The binder covered a patch of strands and loops on a DUF4258 domain-containing protein from Parvibaculum sp., where leucine, phenylalanine and histidine side chains lay among charged neighbours.

The target sequence, possibly a single domain of the protein, was: MMGKPLLFTRHARTVMEERSIPEEWVTMTTARPDHLEHDPAQKGAFRAFLRIPAFGNRVLRVVYYEELDTCRVITVFFDRGARRKGLAT

The starting binder was a nanobody (VHH): QVQLVESGGGSVQAGGSLRLSCAASGVTSNLNSMGWFRQAPGKQREFVAAINWKDGSTYYADSVKGRFTITRDNAKNTMYLQMDSLKPEDTAVYYCNAILRIAPGRFENYWGQGTQVTVSS

Predicted structure:
């Protein structure tokens, strides 16, 4: 099942470039996450997590708002805490 | 097939109360959390409240805190939103949201079709 199209904030695009995170990984994470939860800190956003085998099985966290037709990605980063807790397996 | 069915919407004067319900069917074991979002005409959908299905923790948008209360009935896979001290600004379509773990390592996000709440002055 394909996920909704993504829109990226300027901050999200900057972070993706700085951390060499391809859009494909973000798309996979929002479309078919290993773990998904409401973001307690950024109320109204979702936290999606996916283990990335191509990058040492590190866990990518994507924070986004889900709108009617799109998902607006706010930030992305590799979450060592989620990997340690096994949230994405 | 997962279905989320909202009910309890309607019209009320400012200062009044409404209680919304959302029943989740097709969710035999694995609700992770549920929540309420709303969308007023010409605005983006915004968060209202959420409840973690495992531990019962609740979260509220600042604009509704102290006026709205989210609760759950685990046995019925149903969540409720008690809305008190309603204001015209609360007028919106209210959407039920559910996050399910449909298999180990696979989560999905589900949305209801919405129920209208109208608060008149």
């Amino acid at each position: 099942m394909m996920g909704k199209p993504l829109l990226f904030t300027r901050h999200a695009r900057t972070v993706m470039e700085e951390r060499s995170i391809p859009e494909e990984w973000v798309t996979m994470t929002t479309a078919r996450p290993d773990h998904l939860e409401h973001d307690p800190a950024q109320k109204g956003a979702f936290r999606a997590f996916l283990r990335i085998p191509a990058f040492g099985n590190r866990v990518l966290r994507v924070v986004y708002y889900e709108e009617l037709d799109t998902c607006r990605v706010i930030t992305v980063f590799f979450d060592r805490g989620a990997r340690r807790k096994g949230l994405a397996t | 097939q997962v279905q989320l069915v909202e009910s309890g919407g309607g019209s009320v004067q400012a200062g009044g109360s409404l209680r919304l319900s959302c029943a989740a069917s097709g969710v035999t074991s694995n609700l992770n959390s549920m929540g309420w979002f709303r969308q007023a005409p010409g605005k983006q959908r915004e968060f209202v409240a959420a409840i973690n299905w495992k531990d019962g923790s609740t979260y509220y948008a600042d604009s509704v805190k102290g006026r709205f209360t989210i609760t759950r009935d685990n046995a019925k896979n149903t969540m409720y939103l008690q809305m008190d001290s309603l204001k015209p600004e609360d007028t919106a379509v209210y959407y039920c949201n559910a996050i399910l773990r449909i298999a180990p390592g696979r989560f999905e996000n589900y949305w209801g079709q919405g129920t209208q709440v109208t608060v008149s002055s």

Residues were numbered sequentially along each chain, with no antibody numbering scheme. All structures and changes in binding came from computation, and none from experiment. In each round, a script made one or two swaps in the baseline, the best design up to that point.

Round 1 combined Tyr59Phe in CDR2 with Glu108Phe in CDR3. Tyr59 had rested against target Pro40, while Glu108 had grazed target Leu36. The pair outperformed the starting design in silico and became the baseline. Phe59 reached target His38, Asp39, Pro40 and Lys43, whereas Phe108 only brushed target Met1 and Leu36. Elsewhere, binder Arg45 gained a hydrogen bond to the backbone of target Glu66, and CDR3 lost contacts with target Arg32 and Pro33. This round alone could not apportion the credit.

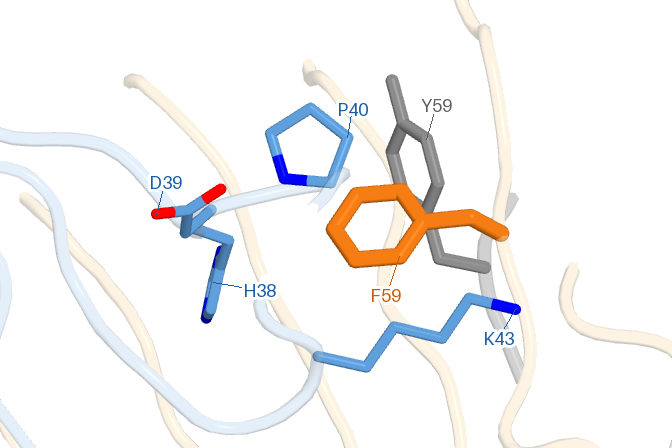
Tyr59Phe is shown with the old side chain in gray, the new one in orange, and target His38, Asp39, Pro40 and Lys43 in blue. Each close-up shows one of several predicted models, with close polar atoms joined by dashes; only those that persist from model to model count as bonds in the text.

Round 2 made the swap Phe59Tyr, returning a hydroxyl to the ring that lay against target His38, Asp39, Pro40 and Lys43. In silico, it underperformed the baseline. Tyr59 touched only target Pro40, which suggested that the less polar phenylalanine settled more fully against this loop. Phe59 stayed.

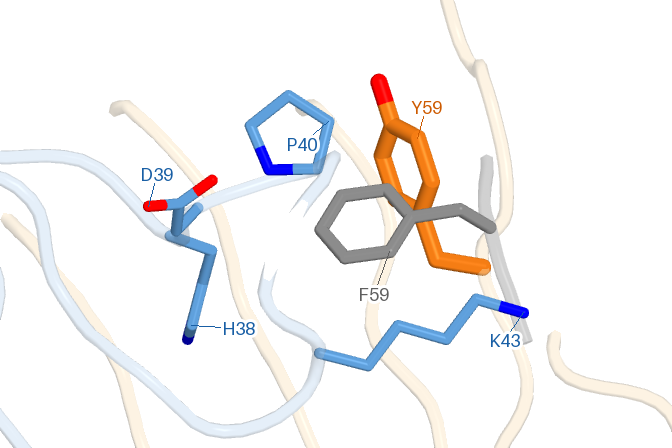
Phe59Tyr is shown beside target His38, Asp39, Pro40 and Lys43.

In round 3, Ser33Ala removed a CDR1 hydroxyl that had hydrogen-bonded to target His38. The variant outperformed the baseline in silico and was carried forward. Ala33 only grazed that histidine, so the contacts did not explain the gain. Possibly the serine's bond had not repaid the cost of taking its hydroxyl out of water.

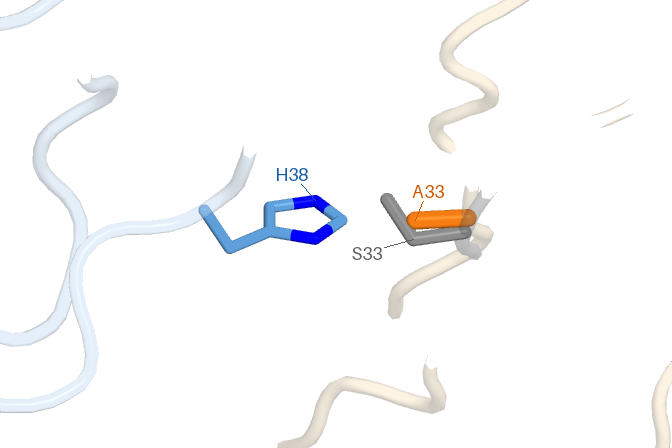
Ser33Ala is shown next to target His38.

Round 4 introduced Gly35Pro at a CDR1 position in faint contact with target His38. This swap underperformed in silico by a wide margin. Binder Pro35 made no steady contact and the pose shifted, separating binder Phe37 from target Phe46 and breaking hydrogen bonds to the backbones of target Leu36 and Glu66. Proline's ring may have demanded space, or a backbone shape, that the site could not provide.

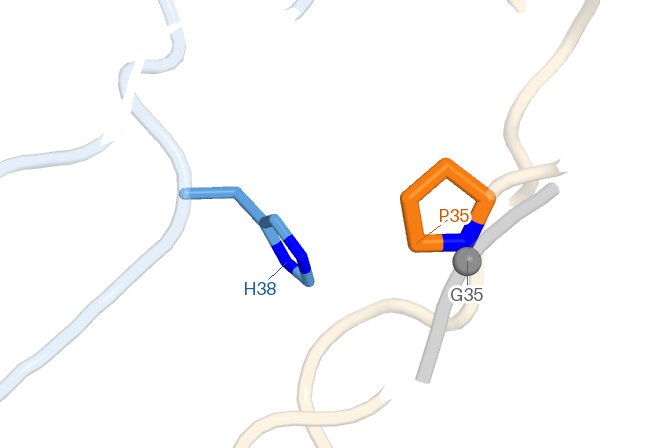
Gly35Pro is shown with target His38.

Round 5 paired Ala33Pro with Met34Phe, changing adjacent CDR1 residues that had each lightly touched target His38. The result greatly underperformed the baseline in silico, and the binder could not be placed with confidence. Either a constrained backbone or a bulkier side chain could have distorted CDR1.

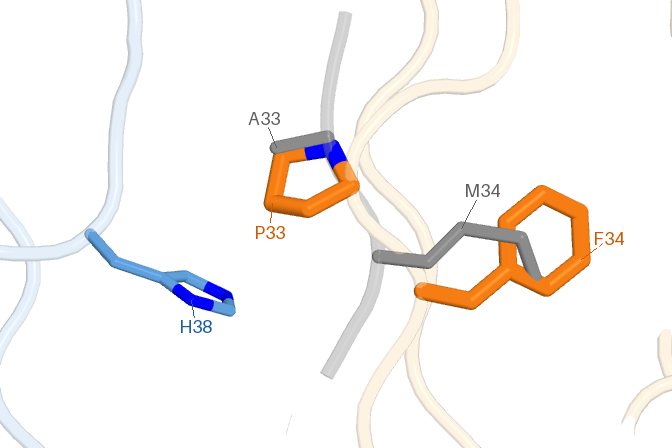
Ala33Pro and Met34Phe are shown near target His38.

In round 6, Asn32Arg replaced a CDR1 residue that had hydrogen-bonded to the backbone of target Leu36. The variant roughly matched the baseline in silico and was not adopted. The new arginine found no steady partner, and binder Arg45 came near the like charge of target Lys4. The asparagine's bond therefore appeared dispensable.

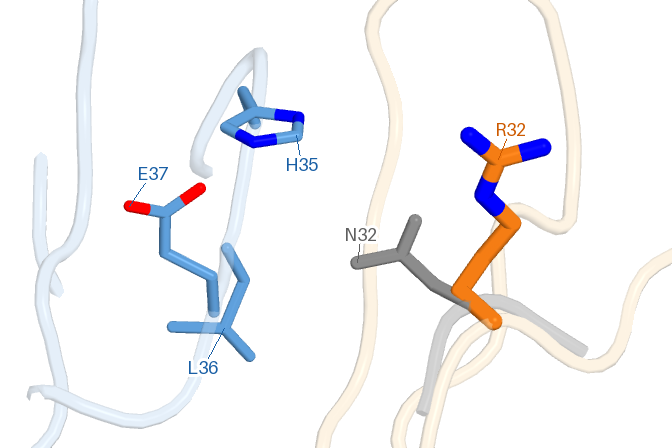
Asn32Arg is shown alongside target His35, Leu36 and Glu37.

Round 7 brought together Ala33Thr and Phe107Arg. The alanine had skimmed target His38, and the CDR3 phenylalanine had lain across target Asp34, His35 and Leu36. In silico the pair underperformed severely, yielding no reliable pose. Exchanging an aromatic face for a flexible, charged chain was a plausible cause, although the branched threonine could also have contributed.

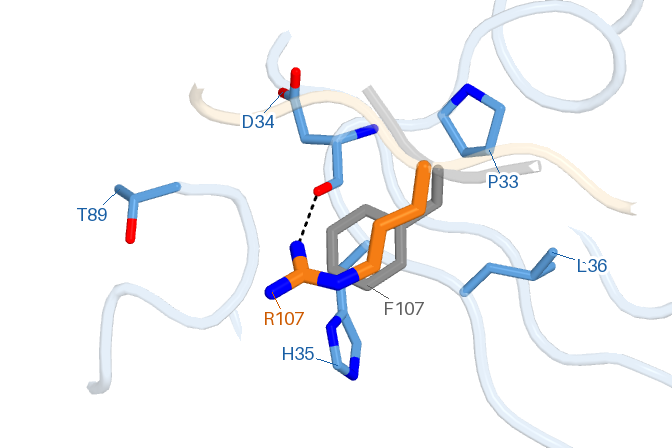
Phe107Arg is shown with target Pro33, Asp34, His35 and Leu36.

Round 8 tested Asn32Tyr with Arg106Lys. Binder Asn32 had bonded to the backbone of target Leu36, while Arg106 in CDR3 had sat near the like charge of target Arg32. This design markedly underperformed the baseline in silico. The tyrosine leaned on target His35, and the lysine only brushed target Arg32, Pro33 and Asp34. Binder Phe59 lost its hold on target Asp39 and Lys43, and binder Arg45 its bond to target Glu66, suggesting a disturbance that spread across the interface.

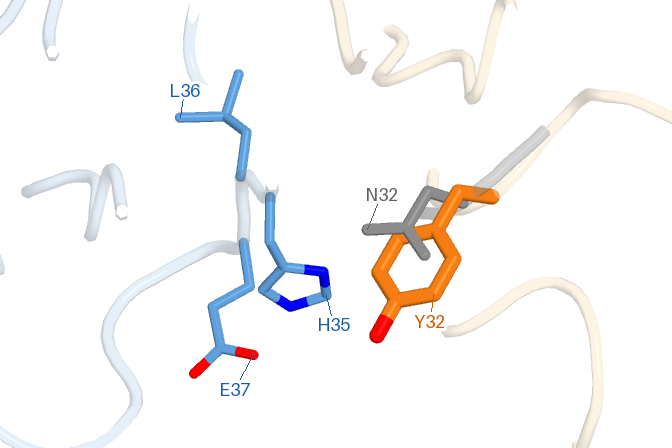
Asn32Tyr is shown beside target His35, Leu36 and Glu37.

The swap in round 9 was Ile99Arg, at a CDR3 residue nestled among target Leu36, Glu37, His38 and Phe46. It underperformed heavily in silico, and no dependable pose emerged. Despite the nearby glutamate, this patch was largely nonpolar and probably could not accommodate a long, charged side chain.

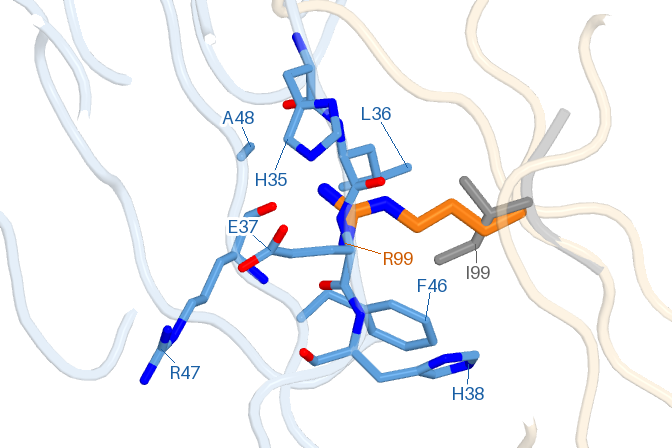
Ile99Arg is overlaid on the baseline pose among target Leu36, Glu37, His38 and Phe46.

Round 10 coupled Ile99Thr, in the same cluster around target Leu36 and Phe46, with Gly105Trp, where the glycine had grazed target Pro33 and Asp34. The variant underperformed the baseline by a large margin in silico, with its placement left uncertain. Threonine may have been too small and polar for the cluster, or tryptophan too large for its place in CDR3.

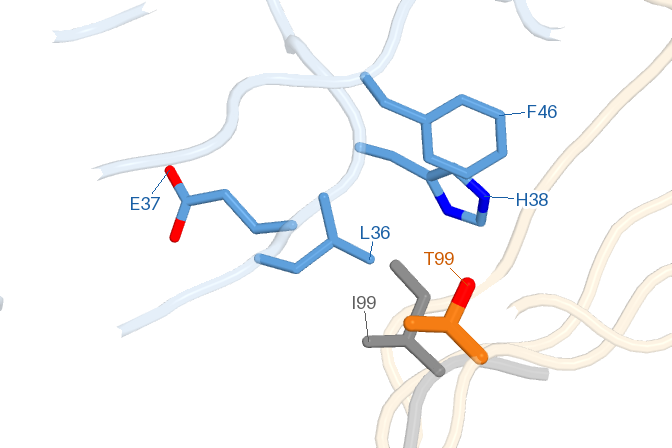
Ile99Thr is shown with target Leu36, Glu37, His38 and Phe46.

In round 11, Ala33Ser and Gly35Ser added hydroxyls at two positions that had scarcely met target His38. Together they underperformed sharply in silico. Binder Ser35 hydrogen-bonded to that histidine, while Ser33 only skimmed it. The histidine now lay against binder Phe37 and no longer against Ala50, and the bonds to the backbones of target Leu36 and Glu66 disappeared. The new hydrogen bond apparently did not compensate for the rearrangement.

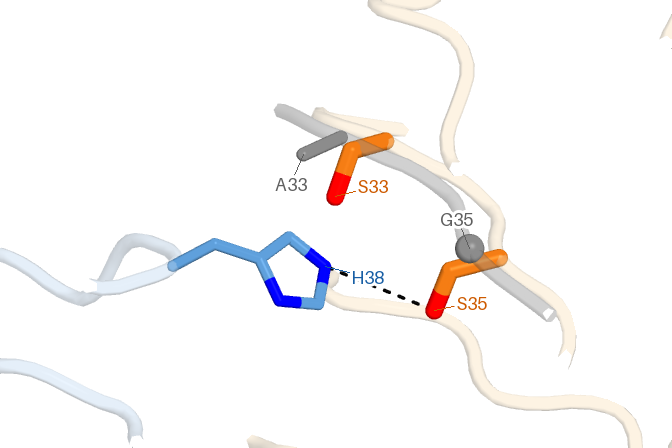
Gly35Ser and Ala33Ser are shown around target His38.

Round 12 used Arg106Tyr to remove a positive charge that had sat close to target Arg32. In silico, performance was essentially unchanged, and the baseline kept Arg106. The tyrosine rested against the target arginine, but the even result implied that repulsion there had cost little.

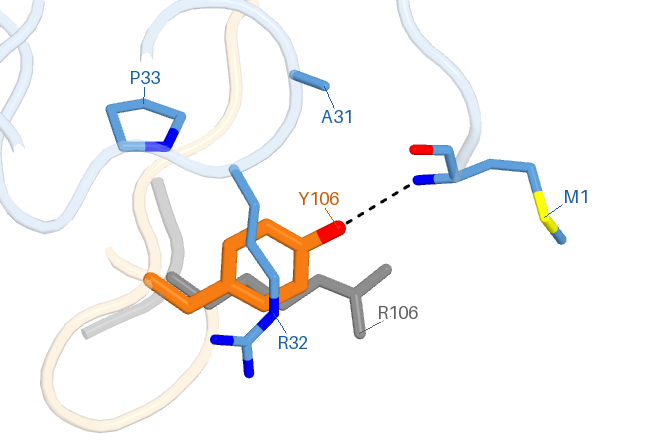
Arg106Tyr is shown near target Met1, Ala31, Arg32 and Pro33.

Round 13 combined Gly105Ala with Phe108Glu. In the baseline, Gly105 had lightly touched target Pro33 and Asp34, and Phe108 had leaned on target Met1. The variant outperformed the baseline in silico and replaced it. Ala105 settled against target Asp34 and Glu108 grazed target Leu36, while binder Asn32 and Arg45 lost their bonds to the target backbone. The added methyl may have improved packing or steadied CDR3, and glutamate may have suited an exposed position, but the effects were not separated.

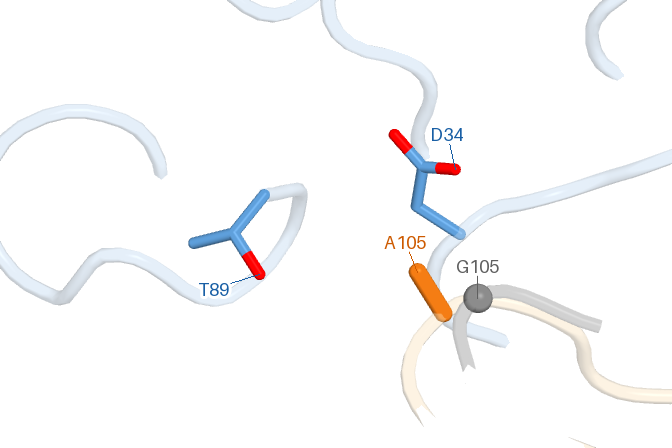
Gly105Ala is shown with target Asp34 and Thr89.

Round 14 introduced Gly35Asp and Asn109Met. Gly35 had been just within reach of target His38, while Asn109 in CDR3 had contacted target Leu36 and Phe46 and hydrogen-bonded to target Glu66. The design greatly underperformed the new baseline in silico and gave no trustworthy pose. Aspartate may have put a charge into a tight space, and methionine's side chain could not donate the asparagine's hydrogen bond.

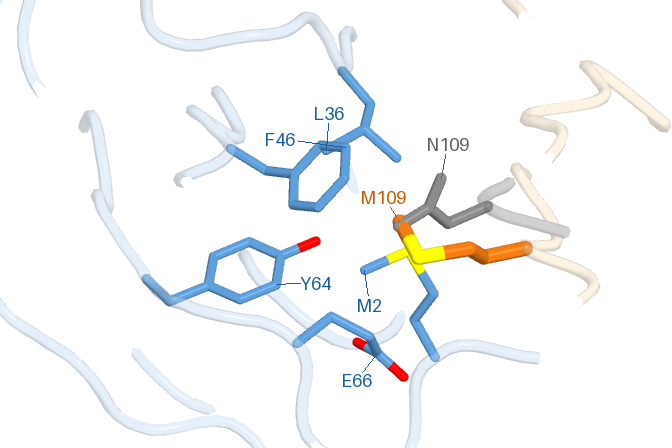
Asn109Met is shown among target Leu36, Phe46, Tyr64 and Glu66.

In round 15, the swaps were Phe107Asp and Asn109Asp. Phe107 had covered target Asp34, His35 and Leu36 and shared a backbone hydrogen bond with target Pro33, while Asn109 had engaged target Leu36, Phe46 and Glu66. In silico this pair underperformed drastically, leaving the pose unresolved. The new carboxylates were probably repelled by target Asp34 and Glu66, compounding the loss of the aromatic ring.

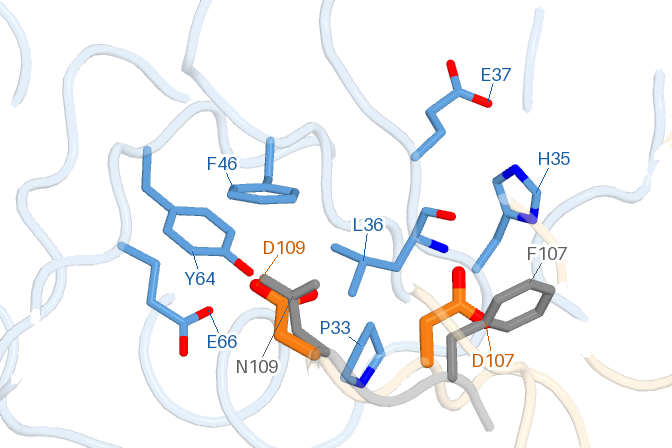
Phe107Asp and Asn109Asp are overlaid on the baseline pose near target His35, Leu36, Phe46 and Glu66.

Round 16 joined Gly35His, at the glycine bordering target His38, to Asn109Arg, at the asparagine touching target Leu36, Phe46 and Glu66. The combination strongly underperformed the baseline in silico and could not be positioned reliably. Although arginine could in principle pair with the glutamate, one or both side chains were probably too large.

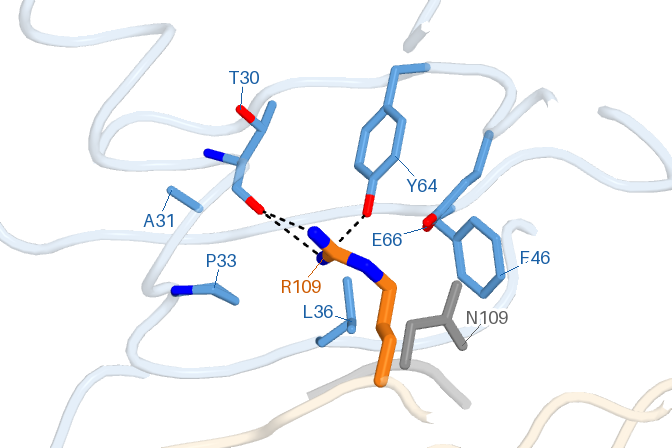
Asn109Arg is shown with target Leu36, Phe46, Tyr64 and Glu66.

Round 17 made the single swap Phe107Leu, replacing the ring that spanned target Asp34, His35 and Leu36 with another hydrophobic group. It underperformed by a wide margin in silico. Leu107 still met target His35 and Leu36 but lost the contact with Asp34 and the backbone bond to Pro33. Binder Asn109 also left target Leu36, although binder Arg101 gained a bond to the backbone of target Asp34. Hydrophobicity alone seemed insufficient without the broad, flat ring.

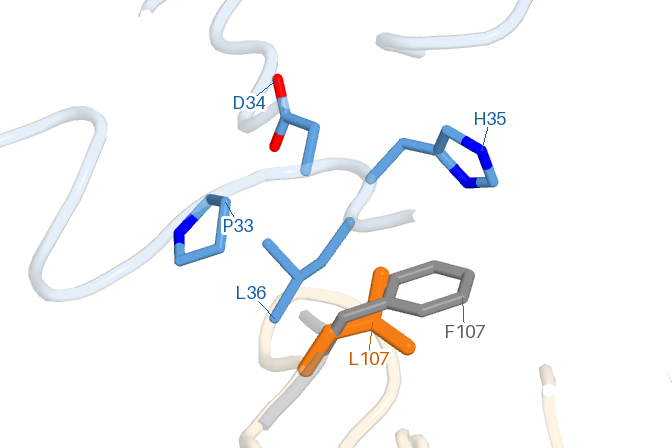
Phe107Leu is shown against target Pro33, Asp34, His35 and Leu36.

Round 18 combined Phe59Ile with Phe107Leu, changing both the ring that met target His38, Asp39, Pro40 and Lys43 and the ring over target Asp34 to Leu36. The variant underperformed the baseline heavily in silico. Ile59 retained only target Pro40 and Lys43, and the losses around Leu107 recurred, though binder Arg45 regained its bond to target Glu66. Because the leucine had been so costly alone, the isoleucine's share remained unclear.

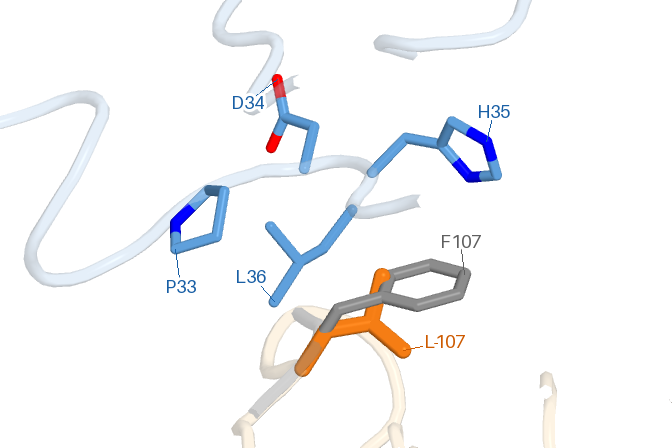
Phe107Leu is shown beside target Pro33, Asp34, His35 and Leu36.

The best design overall came from round 13 and far outperformed the start in silico. It carried Ser33Ala, Tyr59Phe and Gly105Ala, with position 108 restored to glutamate, and its predicted interface was confident.

Its sequence was: QVQLVESGGGSVQAGGSLRLSCAASGVTSNLNAMGWFRQAPGKQREFVAAINWKDGSTFYADSVKGRFTITRDNAKNTMYLQMDSLKPEDTAVYYCNAILRIAPARFENYWGQGTQVTVSS

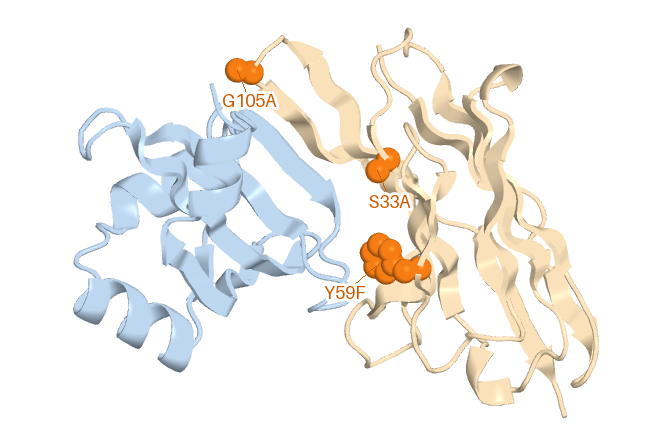
The final complex is shown with the target in pale blue, the binder in pale orange, and side chains that differ from the start as orange spheres.

Taken together, the predictions favored close, largely nonpolar packing around target Leu36, His38 and Phe46. In the binder, single swaps supported phenylalanine over leucine at 107, phenylalanine over tyrosine at 59, and isoleucine over arginine at 99. Beside target His38, the preference was for the small binder residues Ala33 and Gly35. Ala105 and Asn109, a compact hydrogen-bond partner for target Glu66, were supported only by paired swaps. Untested binder residues completed the modelled interface: Asn97 bonded to target His38, Trp111 to target Glu66, and Tyr60 and Asp62 to target Lys43, while binder Phe37, Phe47 and Ala50 added packing.

The predictions disfavored designs with charge at binder positions 99, 107 or 109, or with proline or added bulk at 33 and 35, although many of those swaps came in pairs. Binder positions 32 and 106 each tolerated a single swap without benefit. On this surface, a snug fit appeared to matter more for predicted binding than an additional hydrogen bond.